User: The target is a serine/threonine-protein kinase from Nocardioides.

Target sequence: MSLTYGRYRVEHQIGQGGMGVVHLATDTVLQRPVALKVVTAVLADSDEFRARFAHEAEALARLDSPHIIQIFDHGEQDGVPYIATQYVAGGDLGGLLAERGPLPSAMAASVCAQVADALHDAHRIGIVHRDVKATNVLVRDPAAADLHVYLCDFGIAKSDDSDGMTRPGGVAGTWAYLSPERADGSPATPASDVYAAGCLLWTCLTGAPPFGGTEAQVVLAHQNAPVPQLADGGDPATAMINRVLARALAKDPAARYADAAELRGDLTAAARTGSSTAAVPAAAPETAVAPSATR

Starting binder: ETIEELARENPAAAYMLRRLYSIMREDVRIIREEIRAAGGHDPAVRRQAAREAEALYKLARLEFTEFGLSEEALERFDRIVMQ

Structure prediction before any mutation:
Amino acid sequence: MSLTYGRYRVEHQIGQGGMGVVHLATDTVLQRPVALKVVTAVLADSDEFRARFAHEAEALARLDSPHIIQIFDHGEQDGVPYIATQYVAGGDLGGLLAERGPLPSAMAASVCAQVADALHDAHRIGIVHRDVKATNVLVRDPAAADLHVYLCDFGIAKSDDSDGMTRPGGVAGTWAYLSPERADGSPATPASDVYAAGCLLWTCLTGAPPFGGTEAQVVLAHQNAPVPQLADGGDPATAMINRVLARALAKDPAARYADAAELRGDLTAAARTGSSTAAVPAAAPETAVAPSATR
Amino acid sequence: ETIEELARENPAAAYMLRRLYSIMREDVRIIREEIRAAGGHDPAVRRQAAREAEALYKLARLEFTEFGLSEEALERFDRIVMQ
């Protein structure tokens, strides 16, 4: 007996978050795969959750970007809400980094420029992502020379299977990308998304988040520890990336990029500079913050 | 216990509390161990532990507020976590 939601036949579970599960499913009308996000039965009885789930679907439907996961449909089956979205077989950037280690600087800058483009499109219509991180960046074809990525999971409370079990090691904790002002109680803004994109850039370059330790130590480091920088051996691409990191990760949100489009511009320039030196091995990124973050 | 009582009254708040507790319990354990390892009297260790505990508390309240939970749920969260 197969499990179905509307016209979607569930194949198997591919993820689990706090609000529900994500399945690989088949659209039986169009005969194509979808990612099917389903609210858990316990939470389906909450009018609050049903309203937030519907709001996510409607907000995502307004976004039109080559770098944002496309929503195809939403509905309800026997009182259980669901959302059908684009399925990306290539997996997420977190998995890619775990498997292959850090990205070359041009590739890291290109990936993060695509994320900045997605953020710009969302911010223009008043949507703040709130949870930019490597596992929310899907990779169309991880074997491609030029990665194409999509940002997913906009506007909902933090979800995933990182229920304390993925915190140590090479996987970012729940608040690994939390901006200093958010750590101090301020609401999420476009500037806080820009900060998280800077943390993502660092993660792509080094294989680890900017600051390590317990969740509390990470949060305090975001507020107080120096902005991380790569070791600069005179390489122009590294110098450009260090300027992007300094600005995107500025402790004061007013000192950051004015918007994600400006961040995208600098990342695009850094990617092109790194590409002109791609035949030469990039200097190994130095985790200059790692000694202070591990304290 | 108290979380189960909240689950009957407000499943969304109970879900959020369970998630936050799961994330934070290892941090709390480590903070307590750091204090214990220092003999419990080192003022620098205590100040650092207090800063860490306050950081966790601020984050928990931020998550509850952004989730849209009631003030009553937040007060119950405060009592559960601060004990």
């Amino acid at each position: 007996m197969s499990l179905t939601y509307g016209r979607y036949r569930v194949e198997h579970q591919i993820g689990q978050g706090g609000m529900g599960v994500v399945h690989l499913a088949t659209d039986t009308v169009l005969q194509r795969p979808v990612a099917l996000k389903v609210v858990t039965a316990v939470l389906a009885d909450s009018d609050e959750f049903r309203a937030r789930f519907a709001h996510e679907a409607e907000a995502l439907a307004r976004l039109d970007s080559p770098h944002i996961i496309q929503i195809f449909d939403h509905g309800e089956q026997d009182g259980v809400p669901y959302i059908a979205t684009q399925y990306v077989a290539g997996g997420d950037l977190g998995g890619l980094l775990a498997e292959r280690g850090p990205l070359p600087s041009a590739m890291a800058a290109s990936v993060c420029a695509q994320v900045a483009d997605a953020l710009h499109d969302a911010h223009r219509i008043g949507i703040v992502h709130r949870d930019v991180k490597a596992t929310n960046v899907l990779v169309r074809d991880p074997a491609a020379a030029d990665l194409h990525v999509y940002l997913c999971d906009f506007g909902i409370a933090k979800s995933d299977d990182s229920d304390g079990m993925t915190r140590p090691g090479g996987v970012a904790g729940t608040w690994a990308y939390l901006s200093p002002e958010r750590a101090d109680g301020s609401p999420a803004t476009p500037a806080s998304d820009v900060y998280a994109a800077g943390c993502l850039l660092w993660t792509c370059l080094t294989g680890a988040p900017p600051f390590g330790g317990t969740e509390a130590q990470v949060v305090l480091a975001h507020q107080n520890a120096p902005v991380p920088q790569l070791a600069d051996g005179g390489d122009p691409a590294t110098a450009m990336i260090n300027r992007v990191l300094a600005r995107a990760l500025a402790k004061d949100p007013a000192a950051r990029y004015a918007d994600a489009a400006e961040l995208r511009g600098d990342l695009t320039a850094a990617a092109r500079t790194g590409s002109s030196t791609a035949a030469v091995p990039a200097a190994a990124p130095e985790t200059a913050v790692a000694p202070s973050a591990t304290r | 216990e108290t979380i189960e009582e909240l689950a009957r009254e407000n499943p969304a708040a109970a879900y959020m509390l369970r998630r936050l507790y799961s994330i934070m319990r290892e941090d709390v354990r480590i903070i307590r161990e750091e204090i214990r390892a220092a003999g419990g009297h080192d003022p620098a260790v205590r100040r650092q532990a207090a800063r860490e505990a306050e950081a966790l508390y601020k984050l928990a309240r931020l998550e509850f507020t952004e989730f849209g939970l009631s003030e009553e749920a937040l007060e119950r969260f405060d009592r559960i976590v601060m004990q």

Expert: All the structures and binding outcomes here are computed predictions, not measurements.

User: What does I23V do to the binder?

Expert: I23, in the binder's second helix, rests against the target's T174 and W175. The variant ranks about level with the start, which remains the working design. Valine keeps W175 but loses T174, so this position seems to tolerate a smaller hydrophobic side chain.

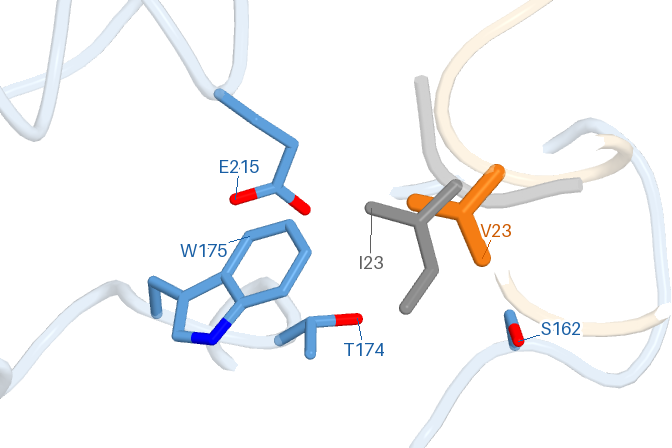
I23V near the target's T174 and W175, with the old side chain gray, the new one orange and target residues blue. Here and below, any dashes link polar atoms that lie close in one sampled model; the text counts only contacts that most of the models share.

User: What about P11A with L56Y?

Expert: P11 has no lasting hold on the target, while L56, in the third helix, lies against the target's A216. The variant scores far below the working design, with no reliable binding arrangement. Tyrosine may be too bulky beside A216, although losing the rigid proline could also matter.

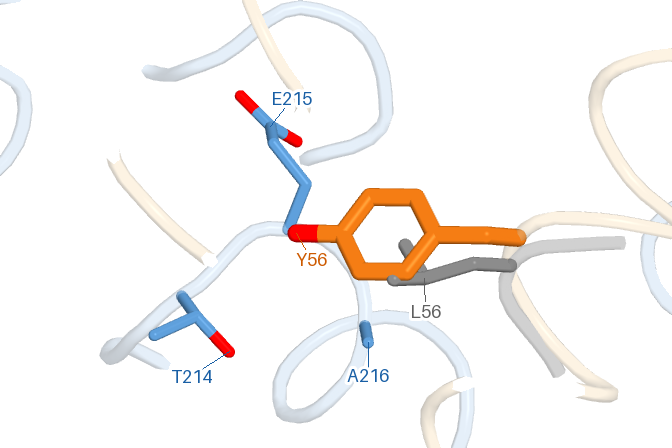
L56Y beside the target's T214, E215 and A216.

User: And Y15F with R51I?

Expert: Y15 sits against the target's G18 and hydrogen-bonds to its backbone, and R51 grazes the target's L220. The ranking hardly moves, so neither change is kept. F15 gives up the hydrogen bond but touches the target's G18, V42 and L43, while I51 settles against L220. Added hydrophobic contact may offset the lost bond.

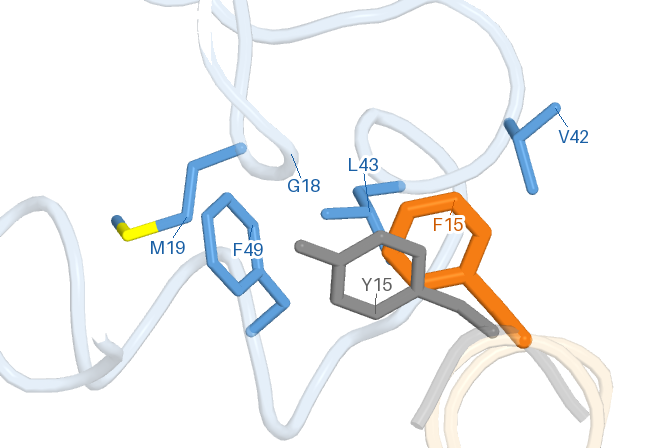
Y15F among the target's G18, V42 and L43.

User: How does K58W with E66F fare?

Expert: Both third-helix residues form salt bridges, K58 with the target's D184 and E66 with its R182. This variant is far less likely to bind, by the model, and has no dependable pose. Large rings in place of complementary charges probably suit this polar patch poorly, but either change could be responsible.

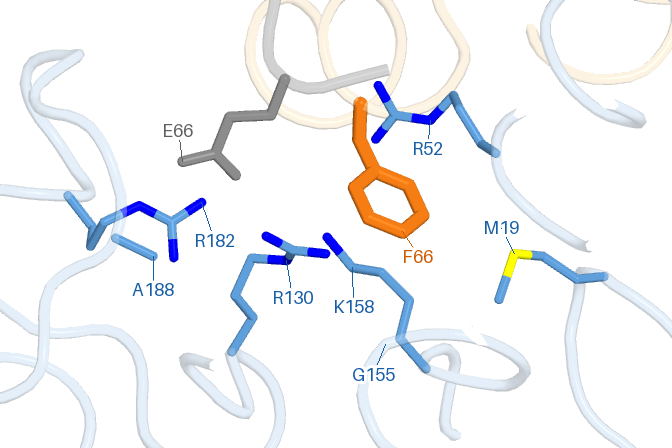
E66F near the target's R52, K158 and R182.

User: What happens with E26L and F67M?

Expert: E26 has no steady partner, while F67 leans on the target's M19 and makes a backbone hydrogen bond with its R52. The pair underperforms the working design in silico. L26 only brushes the target's R167, and M67 just reaches its F49 and R52. A flexible chain may fill that spot less well than a ring, though the two changes cannot be separated.

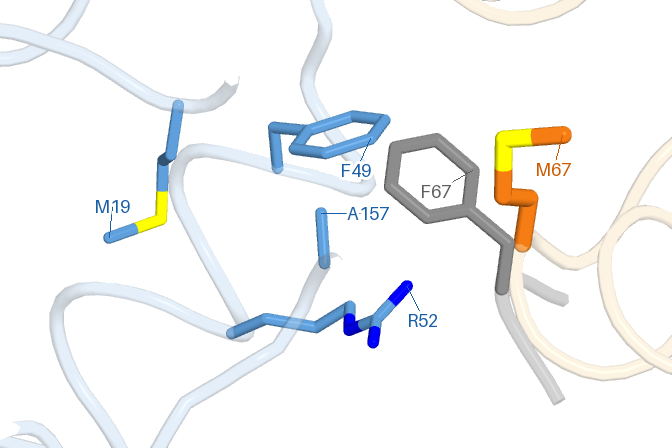
F67M near the target's M19, F49 and R52.

User: And M24F with E34R?

Expert: Both are in the second helix, where M24 presses on the target's W175 and E34 skims its Q217. The variant scores above the start and becomes the working design. F24 and R34 keep those same partners. Elsewhere, the binder's L62 gains the target's L178, and its E63 loses a salt bridge to the target's K158. An aromatic ring plausibly fits tryptophan better, but the charge reversal may contribute too.

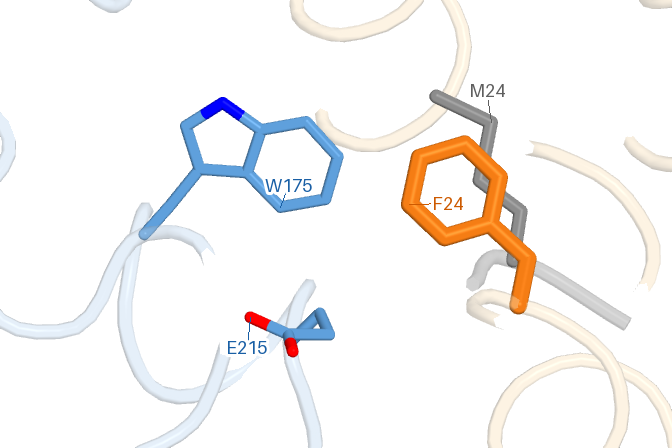
M24F beside the target's W175 and E215.

User: What about S22D with E66D?

Expert: S22 makes no lasting target contact, and E66 now has both its R182 salt bridge and a backbone hydrogen bond with the target's R52. The variant ranks roughly even, leaving the working design as it is. D22 finds no partner and D66 preserves both interactions, so a shorter acid apparently serves just as well.

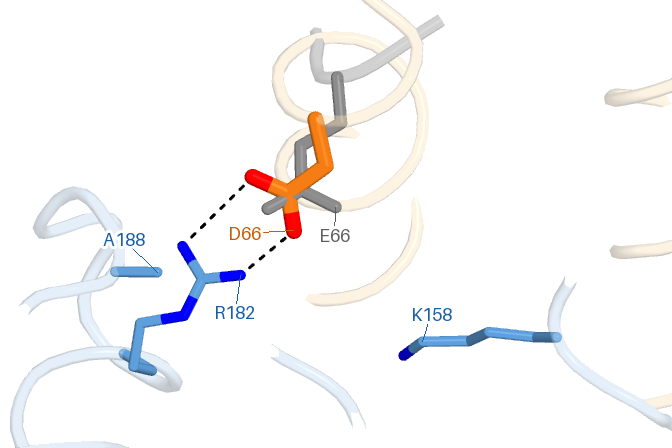
E66D near the target's K158 and R182.

User: How about E26I with E52I?

Expert: E26 still lacks a regular partner, and E52, in the third helix, lies against the target's A216. The variant ranks far worse, and no convincing complex emerges. Isoleucine branches close to the backbone and may fit badly at either site. Removing two surface charges could also play a part.

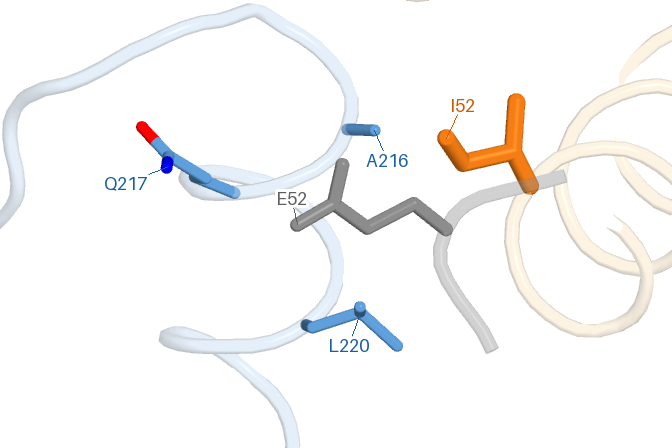
E52I near the target's A216, Q217 and L220.

User: What do E52Q and E66A do together?

Expert: They replace the glutamate against the target's A216 and the one paired with its R182. The variant scores about the same and is not carried forward. Q52 still meets A216, while A66 loses the salt bridge and only grazes the target's R52. Neither charge appears essential, although new contacts, such as the binder's E26 against the target's T214, may compensate.

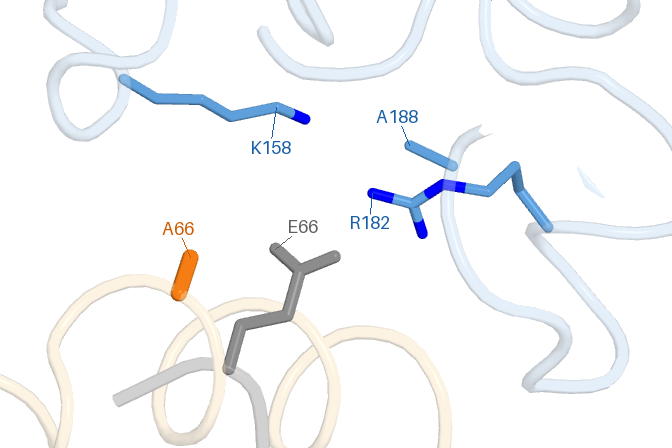
E66A near the target's K158 and R182.

User: And P11V with A55F?

Expert: P11 now lightly touches the target's V42, and A55, in the third helix, nestles against its A216 and L220. The variant badly underperforms in silico, with no trustworthy pose. Phenylalanine probably overfills the space that alanine occupies. However, both variants that replace P11 fare poorly, so the proline may matter as well.

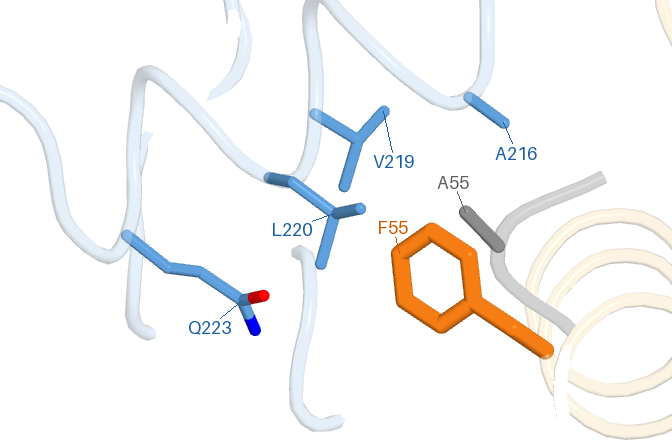
A55F among the target's A216, V219 and L220.

User: What about F24Y with E52Q?

Expert: F24 lies on the target's W175, and E52 on its A216. The variant scores far below the working design. Y24 keeps W175, and Q52 touches both A216 and L220, but the binder shifts, and its Y15 loses the hydrogen bond to the target's G18 and contact with V42 and L43. Since E52Q was tolerated alongside E66A, suspicion falls on the tyrosine or the combination.

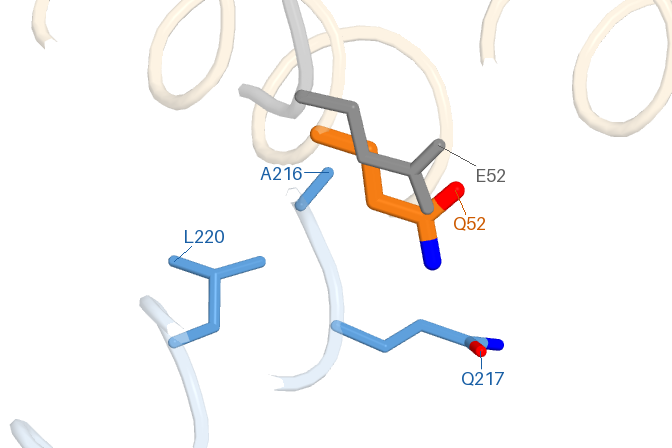
E52Q near the target's A216, Q217 and L220.

User: And F24Y alone?

Expert: This adds only a hydroxyl to the ring resting on the target's W175. The variant ranks worse than the working design, though less severely than the pair. Y24 hydrogen-bonds to W175 and also touches the target's E215. Meanwhile the binder's L20 and I23 come off W175, and its R19 loses a salt bridge to the target's D160. The new bond seems to come at the expense of the surrounding hydrophobic fit.

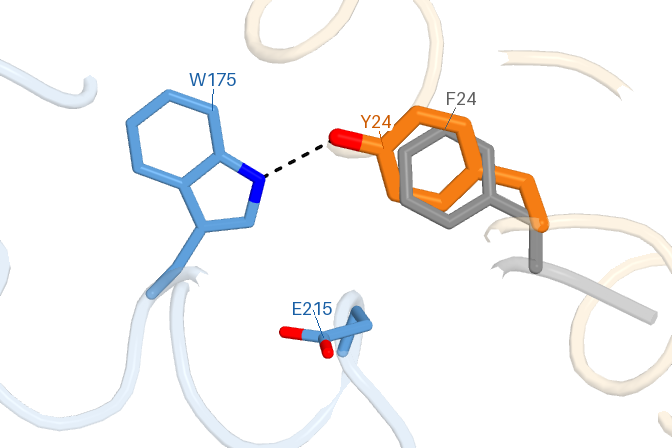
F24Y beside the target's W175 and E215.

User: What happens with S22A and F67H?

Expert: S22 has no steady contact, and F67 now sits against the target's L43 and F49. The variant is more likely to bind, by the model, and both changes join the working design. A22 remains without a partner, while H67 lies against the target's M19 and F49. Histidine retains a flat ring, and alanine may steady the second helix, but neither can be credited alone.

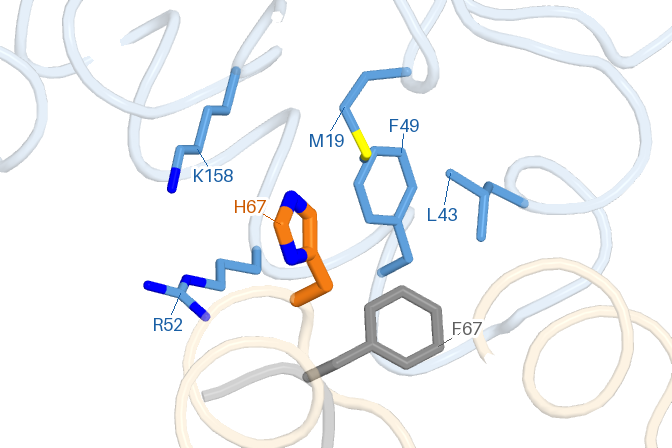
F67H among the target's M19, L43 and F49.

User: How does E54Y fare?

Expert: E54 is in the third helix and has no lasting contact with the target. The variant ranks far worse. Y54 finds no partner either, although the binder's M16 gains the target's F49 and its E63 loses a hydrogen bond to the target's W175. The effect seems indirect, and the contacts do not fully explain its size.

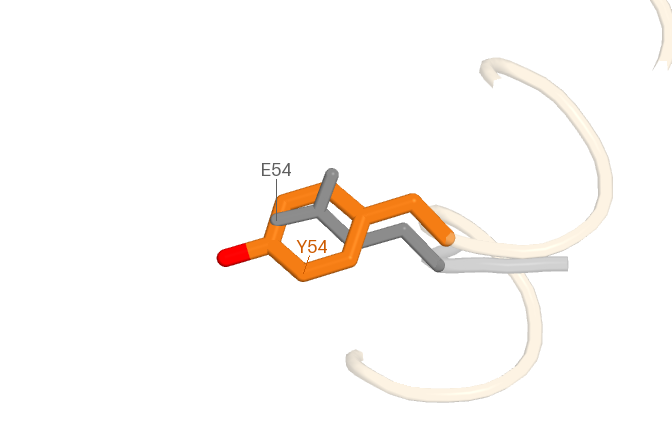
E54Y, with no target residue close enough to be drawn.

User: What about D27E?

Expert: D27, in the second helix, lies against the target's T214 and E215, hydrogen-bonding to T214 and to the backbone of E215 and A216. The variant outperforms the working design in silico and takes its place. E27 gives up the T214 hydrogen bond but keeps the packing and the backbone bonds. The binder shifts, bringing its P11 onto the target's V42 and its Y15 onto G17, while Y15 loses L43 and its bond to G18. The longer acid may hold the start of the target's helix while letting the binder settle more comfortably.

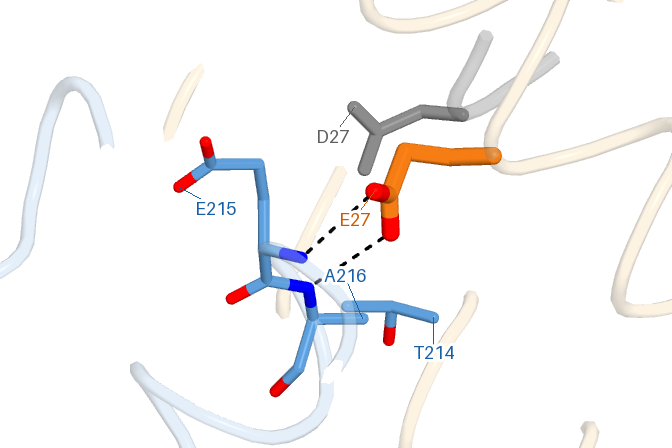
D27E beside the target's T214, E215 and A216.

User: And R34Y with L59E?

Expert: R34 only brushes the target's Q217, whereas L59, in the third helix, is tucked against its W175 and V219. The variant is far less likely to bind, by the model, and yields no credible pose. Burying a charge in that hydrophobic patch is the likelier cause, though R34Y is not tested separately.

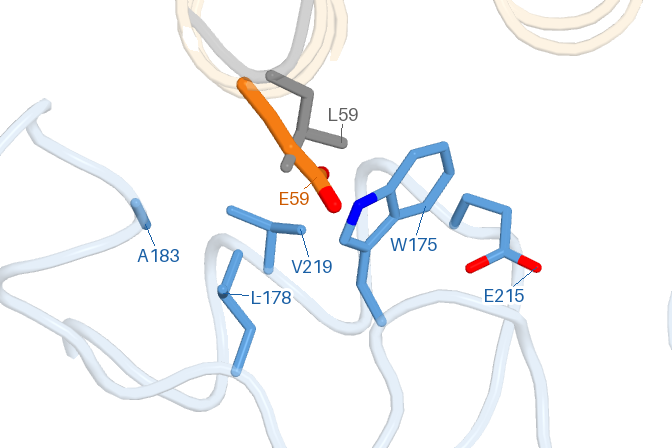
L59E, laid onto the earlier design's pose, near the target's W175, L178 and V219.

User: Which design comes out best overall?

Expert: The one carrying S22A, M24F, D27E, E34R and F67H. It ranks far better than the start, and its predicted interface is confident.

Final binder: ETIEELARENPAAAYMLRRLYAIFREEVRIIRERIRAAGGHDPAVRRQAAREAEALYKLARLEFTEHGLSEEALERFDRIVMQ

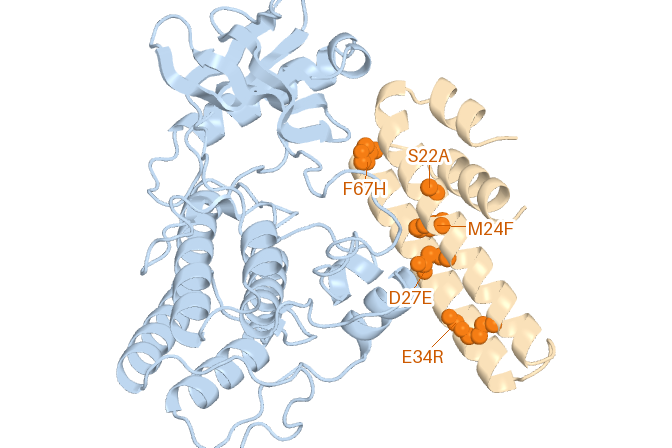
The whole final complex, with the target pale blue, the binder pale orange and side chains that differ from the start as orange spheres.

User: What does this target want from a binder?

Expert: The predictions favor a hydrophobic cluster around the target's W175, formed by the binder's L20, I23, F24 and L59, with E63 adding a hydrogen bond. Valine is tolerated at 23, while phenylalanine is preferred to tyrosine at 24. They also favor an acid at binder position 27, glutamate over aspartate, facing the backbone of the target's E215 and A216.

Nearby, the binder's small A55 meets the target's L220, and its E52 and L56 cover A216. Its K58 and E66 pair with the target's D184 and R182, although the charge at 66 looks dispensable. An aromatic residue at 15 covers the target's G17 and G18, and a ring seems to suit 67.

The predictions argue against tyrosine at binder position 54, even though it lies outside the interface. On the less certain evidence of paired changes, they also discourage replacing P11, isoleucine at 26 or 52, bulky rings at 55, 56, 58 or 66, and a charge at 59.